The target is bis(5'-nucleosyl)-tetraphosphatase (asymmetrical), a Nudix-family enzyme that cleaves diadenosine tetraphosphate. Its site combined an aromatic patch on the strands, a nearby pair of lysines and a loop bearing a glutamine. The binder was a nanobody, numbered here sequentially rather than by an antibody scheme. All structures and outcomes below were predicted by computation, and none was measured.

Target sequence: MPEIREKSCGIVLVNRGENDDSEVKFLLLHYPQGHFDFAKGHIEAGETELETAARELQEETGISEIEFYEGFREKISYQFRYEGKMIYKDVYFFIAETHETNVVLSHEHQGSGWFAYEEARKKITFDQSRKVLEKAHEYLVK

Starting nanobody: EVQLVESGGGVVQPGGSLRLSCVASRILVSEHLIAWYRQTPGNQRDWLATIFSSGRTNYADSVKGRFTVSRDNAKNTVYLQMNSLRPEDTALYYCRDEEIEYWGQGTLVTVSS

Structure prediction before any mutation:
């Protein structure tokens, strides 16, 4: 059976405020369809995973000043069949920090917000994305 | 394997109504976020309506009040009821699973006077 593999990359983007004791905030986008999720998108030819994640973030939010954290790479996977082919779709998430908190959304998004962990966990629509948030939080509190 | 199959398109006069169906397999429509889109030639697909797993709905301003999305869990089907149709509603209509980002194959609606 023919196989097709699709790969996307996204970012759990955080800010820590100006004080060391400020609560970490997570960026969620409010998609026009009504759900909350991270920025993500398909890898393009010649890109690394981190280049993809940064490009999609910039395209969706205007944010470009980020610093990726090392040692976090979480995968969400789907598989499905379309027109006699098996499609394997993977989405890889990374963590990055920004001091650039002003979001300039593409005109298609309804909004965005910076949320503390518990609020972000409640707002995320999909269980698999919520699990990524939970793992990102575990990484950050170590 | 996940499949979404749209049906119910056709030719209708302005002011008329149609109900589109999106039949799912290998997923439960009651547990997924399903949305309707439409596309005219040479343009991007425009979002129209969403039904959440909870049963809540959301609509684009352009169709609010005219279109209604609903769900029949026993038939694993999402519907788009389209009323007061206008020539500008002529398009290829798609359903999509928003988590997987998986598209159906589309059904054509033509509104002509």

Each round edited the template, meaning the best design up to that point, and was judged against it.

The first round made p.Leu33Phe in CDR1, where the binder's leucine lay against target His35 and Phe126. The sequence containing this edit was predicted to bind far more loosely. It could not be placed reliably on the target, which suggested that a rigid ring did not fit the space the leucine had filled.

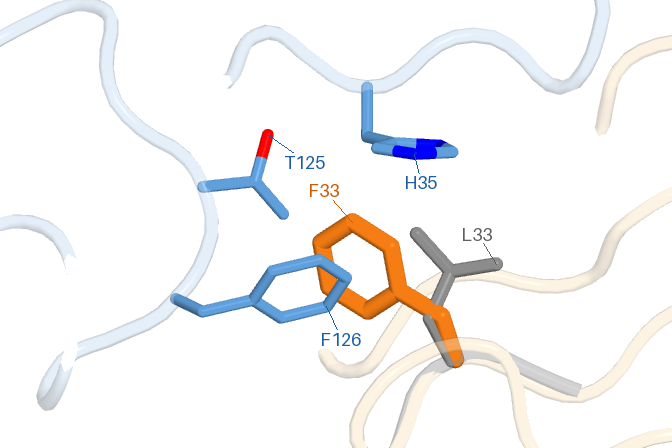
The p.Leu33Phe variant laid onto the template's pose near target His35, Thr125 and Phe126, with the old side chain gray, the new one orange and target residues blue. Each close-up shows one of several predicted models, with close polar atoms joined by dashes; a bond that most other predictions lack is treated as absent in the text.

Next came p.Glu98Gly, at a CDR3 glutamate that rested on target Gln33. In the model, this appeared to impair binding severely. No dependable complex emerged. Glycine removes the side chain and frees the backbone, and either change could have unsettled the start of CDR3.

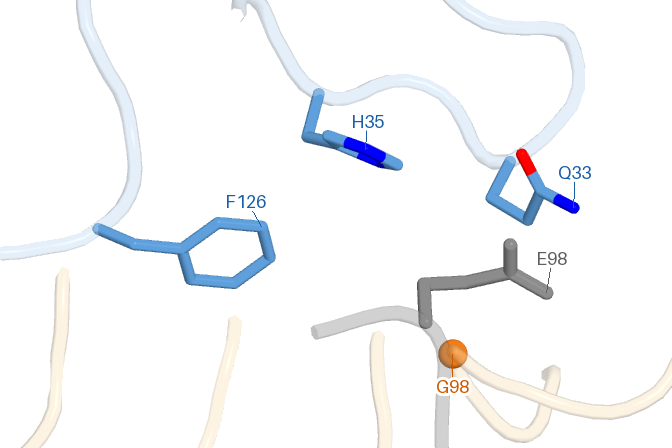
The p.Glu98Gly edit with target Gln33, His35 and Phe126.

In CDR2, p.Thr50Gln replaced a threonine that hydrogen-bonded to the backbone of target Gln33. Relative to the template, the variant probably bound far worse. Its position on the target was uncertain. Glutamine can also form hydrogen bonds, but it was perhaps too long to sit so close to the target loop.

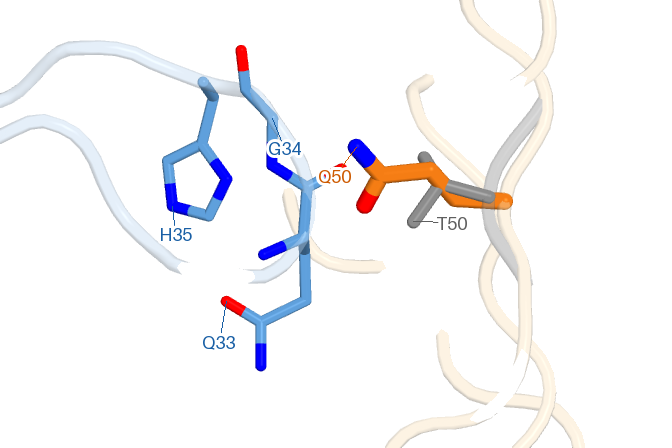
The p.Thr50Gln variant laid onto the template's pose, with target Gln33, Gly34 and His35.

The edit p.Glu101Tyr exchanged a CDR3 glutamate that formed salt bridges with target Lys40 and Lys89. Bearing this substitution, the binder was expected to bind much less strongly. The prediction gave no trustworthy arrangement, plausibly because a neutral ring left both lysines without their acidic partner.

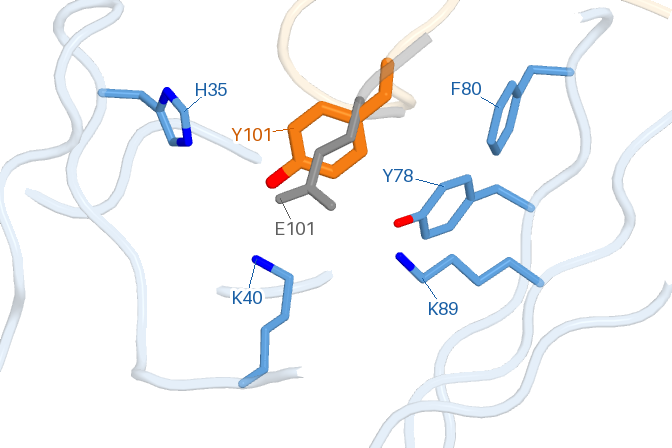
The p.Glu101Tyr edit with target His35, Lys40, Tyr78, Phe80 and Lys89.

With p.Thr50Ala, the run returned to the threonine bonded to the backbone of target Gln33. The sequence containing alanine was predicted to bind more tightly, and it became the template. Ala50 only grazed Gln33, but binder Asn58 now hydrogen-bonded to that residue's backbone. Binder Val2 and Tyr102 also gained hydrogen bonds to the backbone of target Arg81. Taken with the glutamine result, this suggested that a small side chain at position 50 let the surfaces settle together, and that the threonine's bond was dispensable.

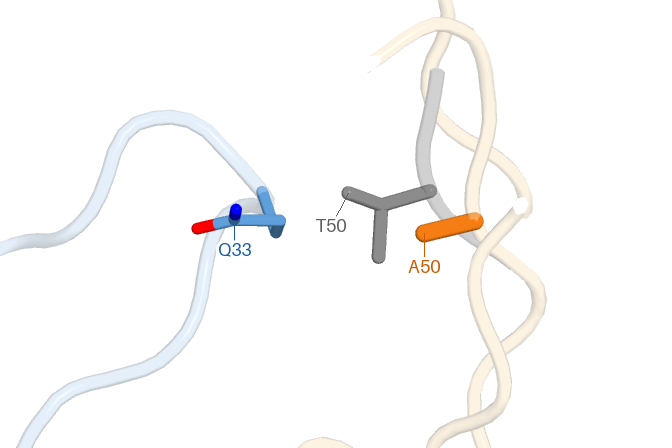
The p.Thr50Ala edit beside target Gln33.

The following round tested p.Glu99Ile in CDR3, where the glutamate hydrogen-bonded to target Tyr78 and leaned on both Tyr78 and Phe126. The edit appeared to do great harm to modelled binding. No convincing docked structure resulted. Although the neighbours were aromatic, a branched hydrocarbon could not accept a hydrogen bond from the tyrosine's hydroxyl, which may have been the costly loss.

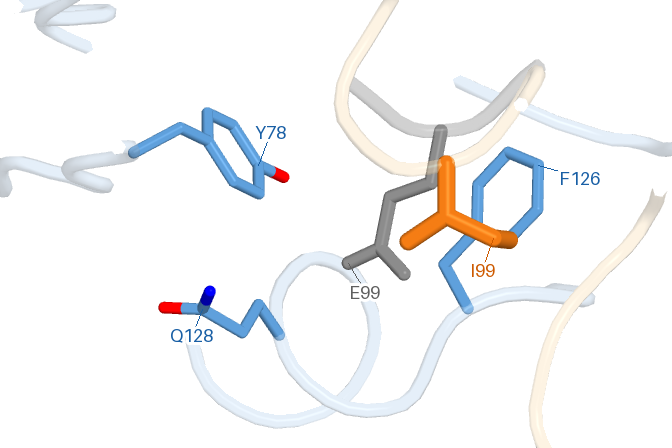
The p.Glu99Ile variant laid onto the template's pose, with target Tyr78, Phe126 and Gln128.

Then p.Asn58Gln lengthened the CDR2 asparagine that hydrogen-bonded to the backbone of target Gln33. Compared with the template, predicted binding was far worse. The complex was left unresolved. The amide had been kept, so the likely trouble was the extra methylene, which changed its reach and added flexibility.

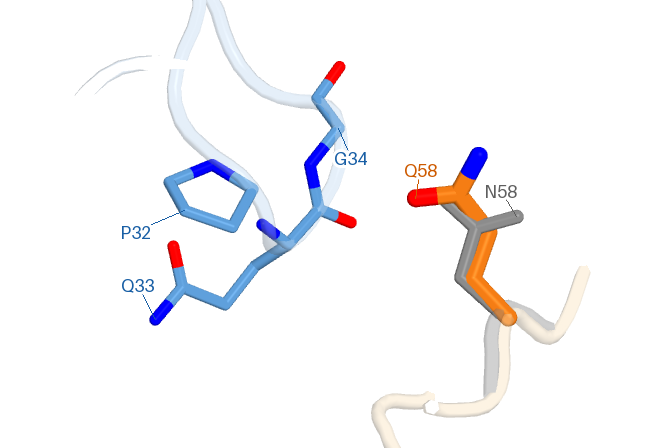
The p.Asn58Gln variant laid onto the template's pose, with target Pro32, Gln33 and Gly34.

In CDR3, p.Tyr102Phe removed the hydroxyl from a tyrosine that contacted target Phe80, Arg81 and Tyr82 and hydrogen-bonded to the Arg81 backbone. With this substitution, the binder was computed to bind more strongly, and the edit was carried forward. Phe102 gave up the contacts with Arg81 but stayed against Phe80 and Tyr82. Binder Glu1 gained packing on target Tyr82 and hydrogen bonds to the backbone of target Glu83 and Gly84. The ring seemed to be what this aromatic patch needed, and losing the hydroxyl may have let the binder's N-terminus lie closer to the neighbouring loop.

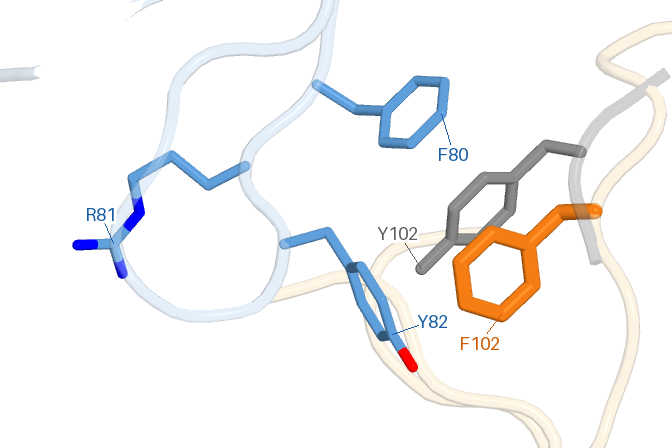
The p.Tyr102Phe edit with target Phe80, Arg81 and Tyr82.

At the same position, p.Phe102Trp enlarged the ring that sat against target Phe80 and Tyr82. The sequence containing tryptophan was predicted to bind much more loosely. Trp102 kept both partners and reached target Ile87, but the binder shifted, and its Glu1 lost the contacts with Tyr82, Glu83 and Gly84. The bulkier ring apparently gained local contact at the expense of the wider fit.

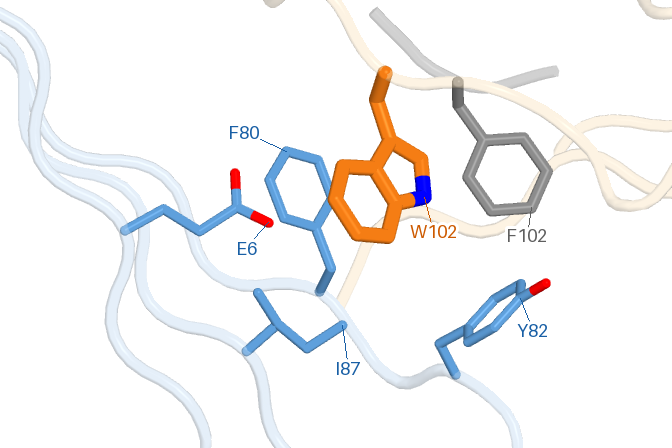
The p.Phe102Trp edit with target Glu6, Phe80, Tyr82 and Ile87.

The edit p.Phe52Leu changed a CDR2 ring that, in the current template, touched target Gly34, His35 and Thr125. It appeared to enhance modelled binding, so it joined p.Thr50Ala/p.Tyr102Phe in the template. Leu52 touched only Gly34, while binder Ala50 now nestled against target Gln33. Binder Glu101 also came near the like charge of target Glu6, which would ordinarily be unfavourable. The contacts did not fully explain the gain, though a smaller side chain may have let CDR2 seat more snugly on the loop.

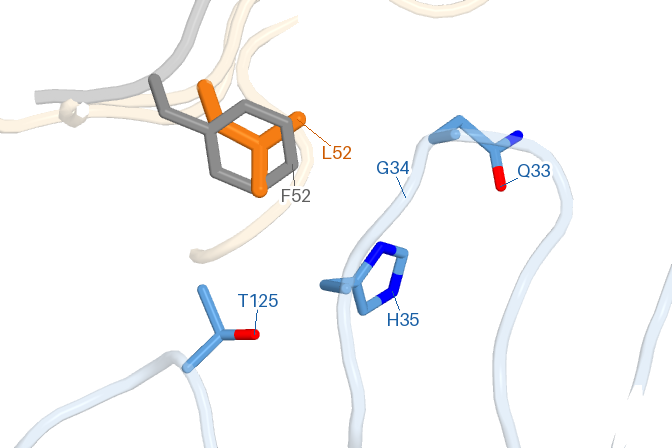
The p.Phe52Leu edit with target Gln33, Gly34, His35 and Thr125.

Further along CDR2, p.Ser54Asp altered a serine with no consistent target contact. Relative to the template, the variant probably bound about the same, and it was not kept. The aspartate found no stable partner either, so its charge presumably faced solvent.

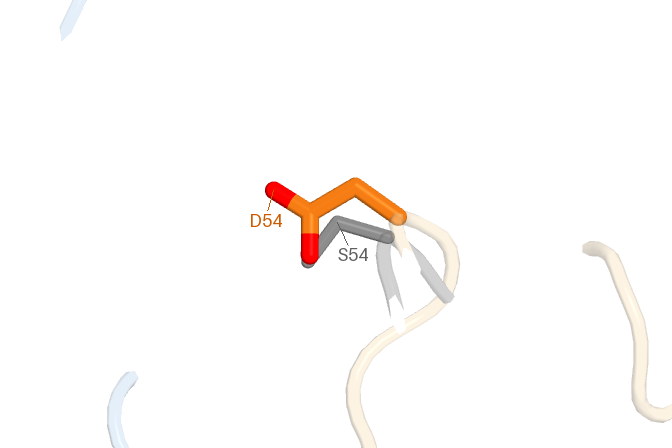
The p.Ser54Asp edit, with no target residue close enough to be drawn.

Back in CDR1, p.Leu33Thr replaced the leucine lying against target His35 and Phe126. Bearing threonine, the binder was expected to bind far less strongly. Thr33 still reached Phe126 but no longer met His35. A shorter, more polar side chain seemed unable to span the two rings.

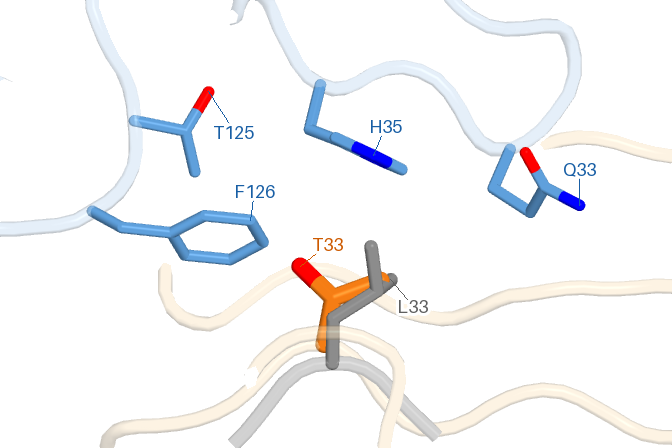
The p.Leu33Thr edit with target Gln33, His35, Thr125 and Phe126.

The edit p.Glu101Tyr was then tried on the updated template. Here the glutamate formed a salt bridge with target Lys40, lay near target Glu6 and hydrogen-bonded through its backbone to target Lys89. The sequence containing the edit was predicted to bind far more loosely. Tyr101 kept the backbone bond and packed against target Tyr78, Lys89 and Val91, but the salt bridge was gone, as was the bond from binder Glu1 to target Gly84. Neither the added packing nor relief from the like charge made up for this, so both tests pointed to a need for an acid here.

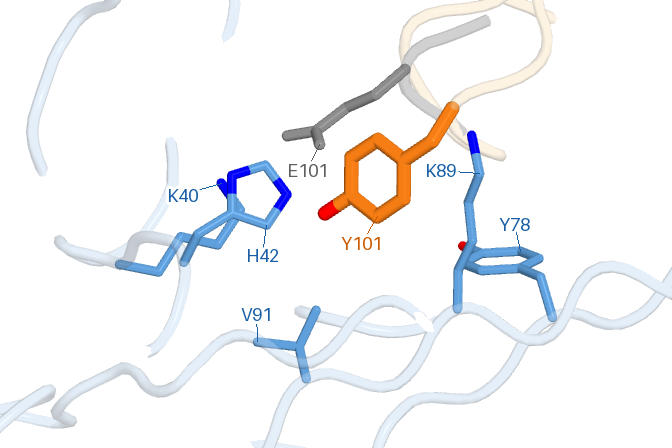
The p.Glu101Tyr edit with target Lys40, His42, Tyr78, Lys89 and Val91.

Another round made p.Leu33Ile, swapping the leucine against target His35 and Phe126 for its isomer. In the model, this appeared to weaken binding greatly. No credible binding mode was found. Isoleucine matches leucine in size and hydrophobicity but branches nearer the backbone. Together with the phenylalanine and threonine results, this implied that the spot selected for leucine's particular shape.

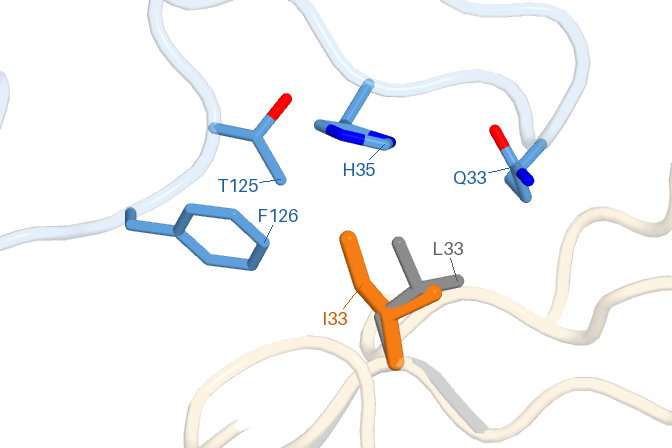
The p.Leu33Ile variant laid onto the template's pose, with target Gln33, His35, Thr125 and Phe126.

The edit p.Phe102His put an imidazole in place of the binder's ring against target Phe80 and Tyr82. Relative to the template, it probably bound far worse. The model could not settle on a placement. A smaller, polar ring likely offered too little hydrophobic surface to the aromatic patch.

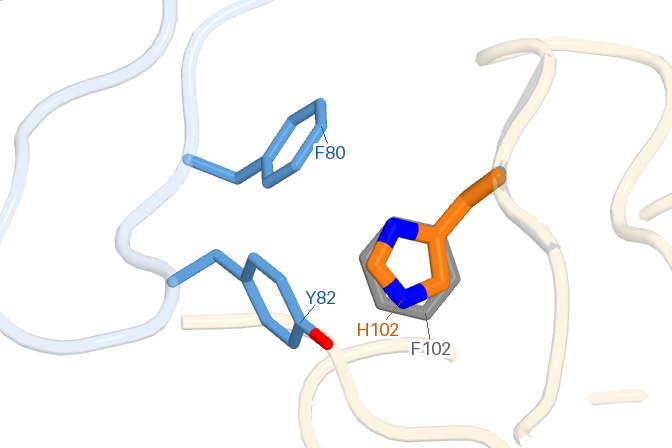
The p.Phe102His variant laid onto the template's pose, with target Phe80 and Tyr82.

The best design overall carried p.Thr50Ala/p.Phe52Leu/p.Tyr102Phe. It was predicted to bind far better than the starting nanobody, and its interface was modelled with confidence.

Final nanobody: EVQLVESGGGVVQPGGSLRLSCVASRILVSEHLIAWYRQTPGNQRDWLAAILSSGRTNYADSVKGRFTVSRDNAKNTVYLQMNSLRPEDTALYYCRDEEIEFWGQGTLVTVSS

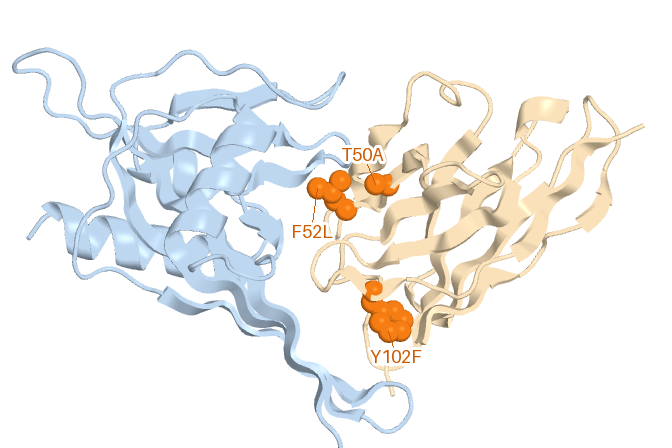
The whole final complex, with the target pale blue, the binder pale orange and the side chains that differ from the start as orange spheres.

For this target, the predictions favored a CDR3 that combined acids with well-sized hydrophobic groups. Binder Glu98 rested on target Gln33, Glu99 hydrogen-bonded to Tyr78, and Glu101 paired with Lys40. Each was best left as glutamate among the options tried. Binder Ile100, never edited, packed against target Tyr78 and Phe80. At position 102, phenylalanine suited target Phe80 and Tyr82 better than tyrosine, and much better than tryptophan or histidine. The binder's Glu1 and Val2, also unedited, extended the interface along target Phe80 to Gly84.

Around the target's Gln33 loop, the predictions favored compact side chains: alanine at binder position 50, leucine at 52 and asparagine at 58, alongside the untested framework contacts of Tyr37 and Trp47. Binder position 33 needed leucine to bridge target His35 and Phe126, whereas position 54 tolerated an acid without benefit. The changes to avoid were longer side chains against the loop, reshaping the binder's Leu33, removing the CDR3 acids, and adding bulk that gained a local contact but displaced the binder's N-terminus.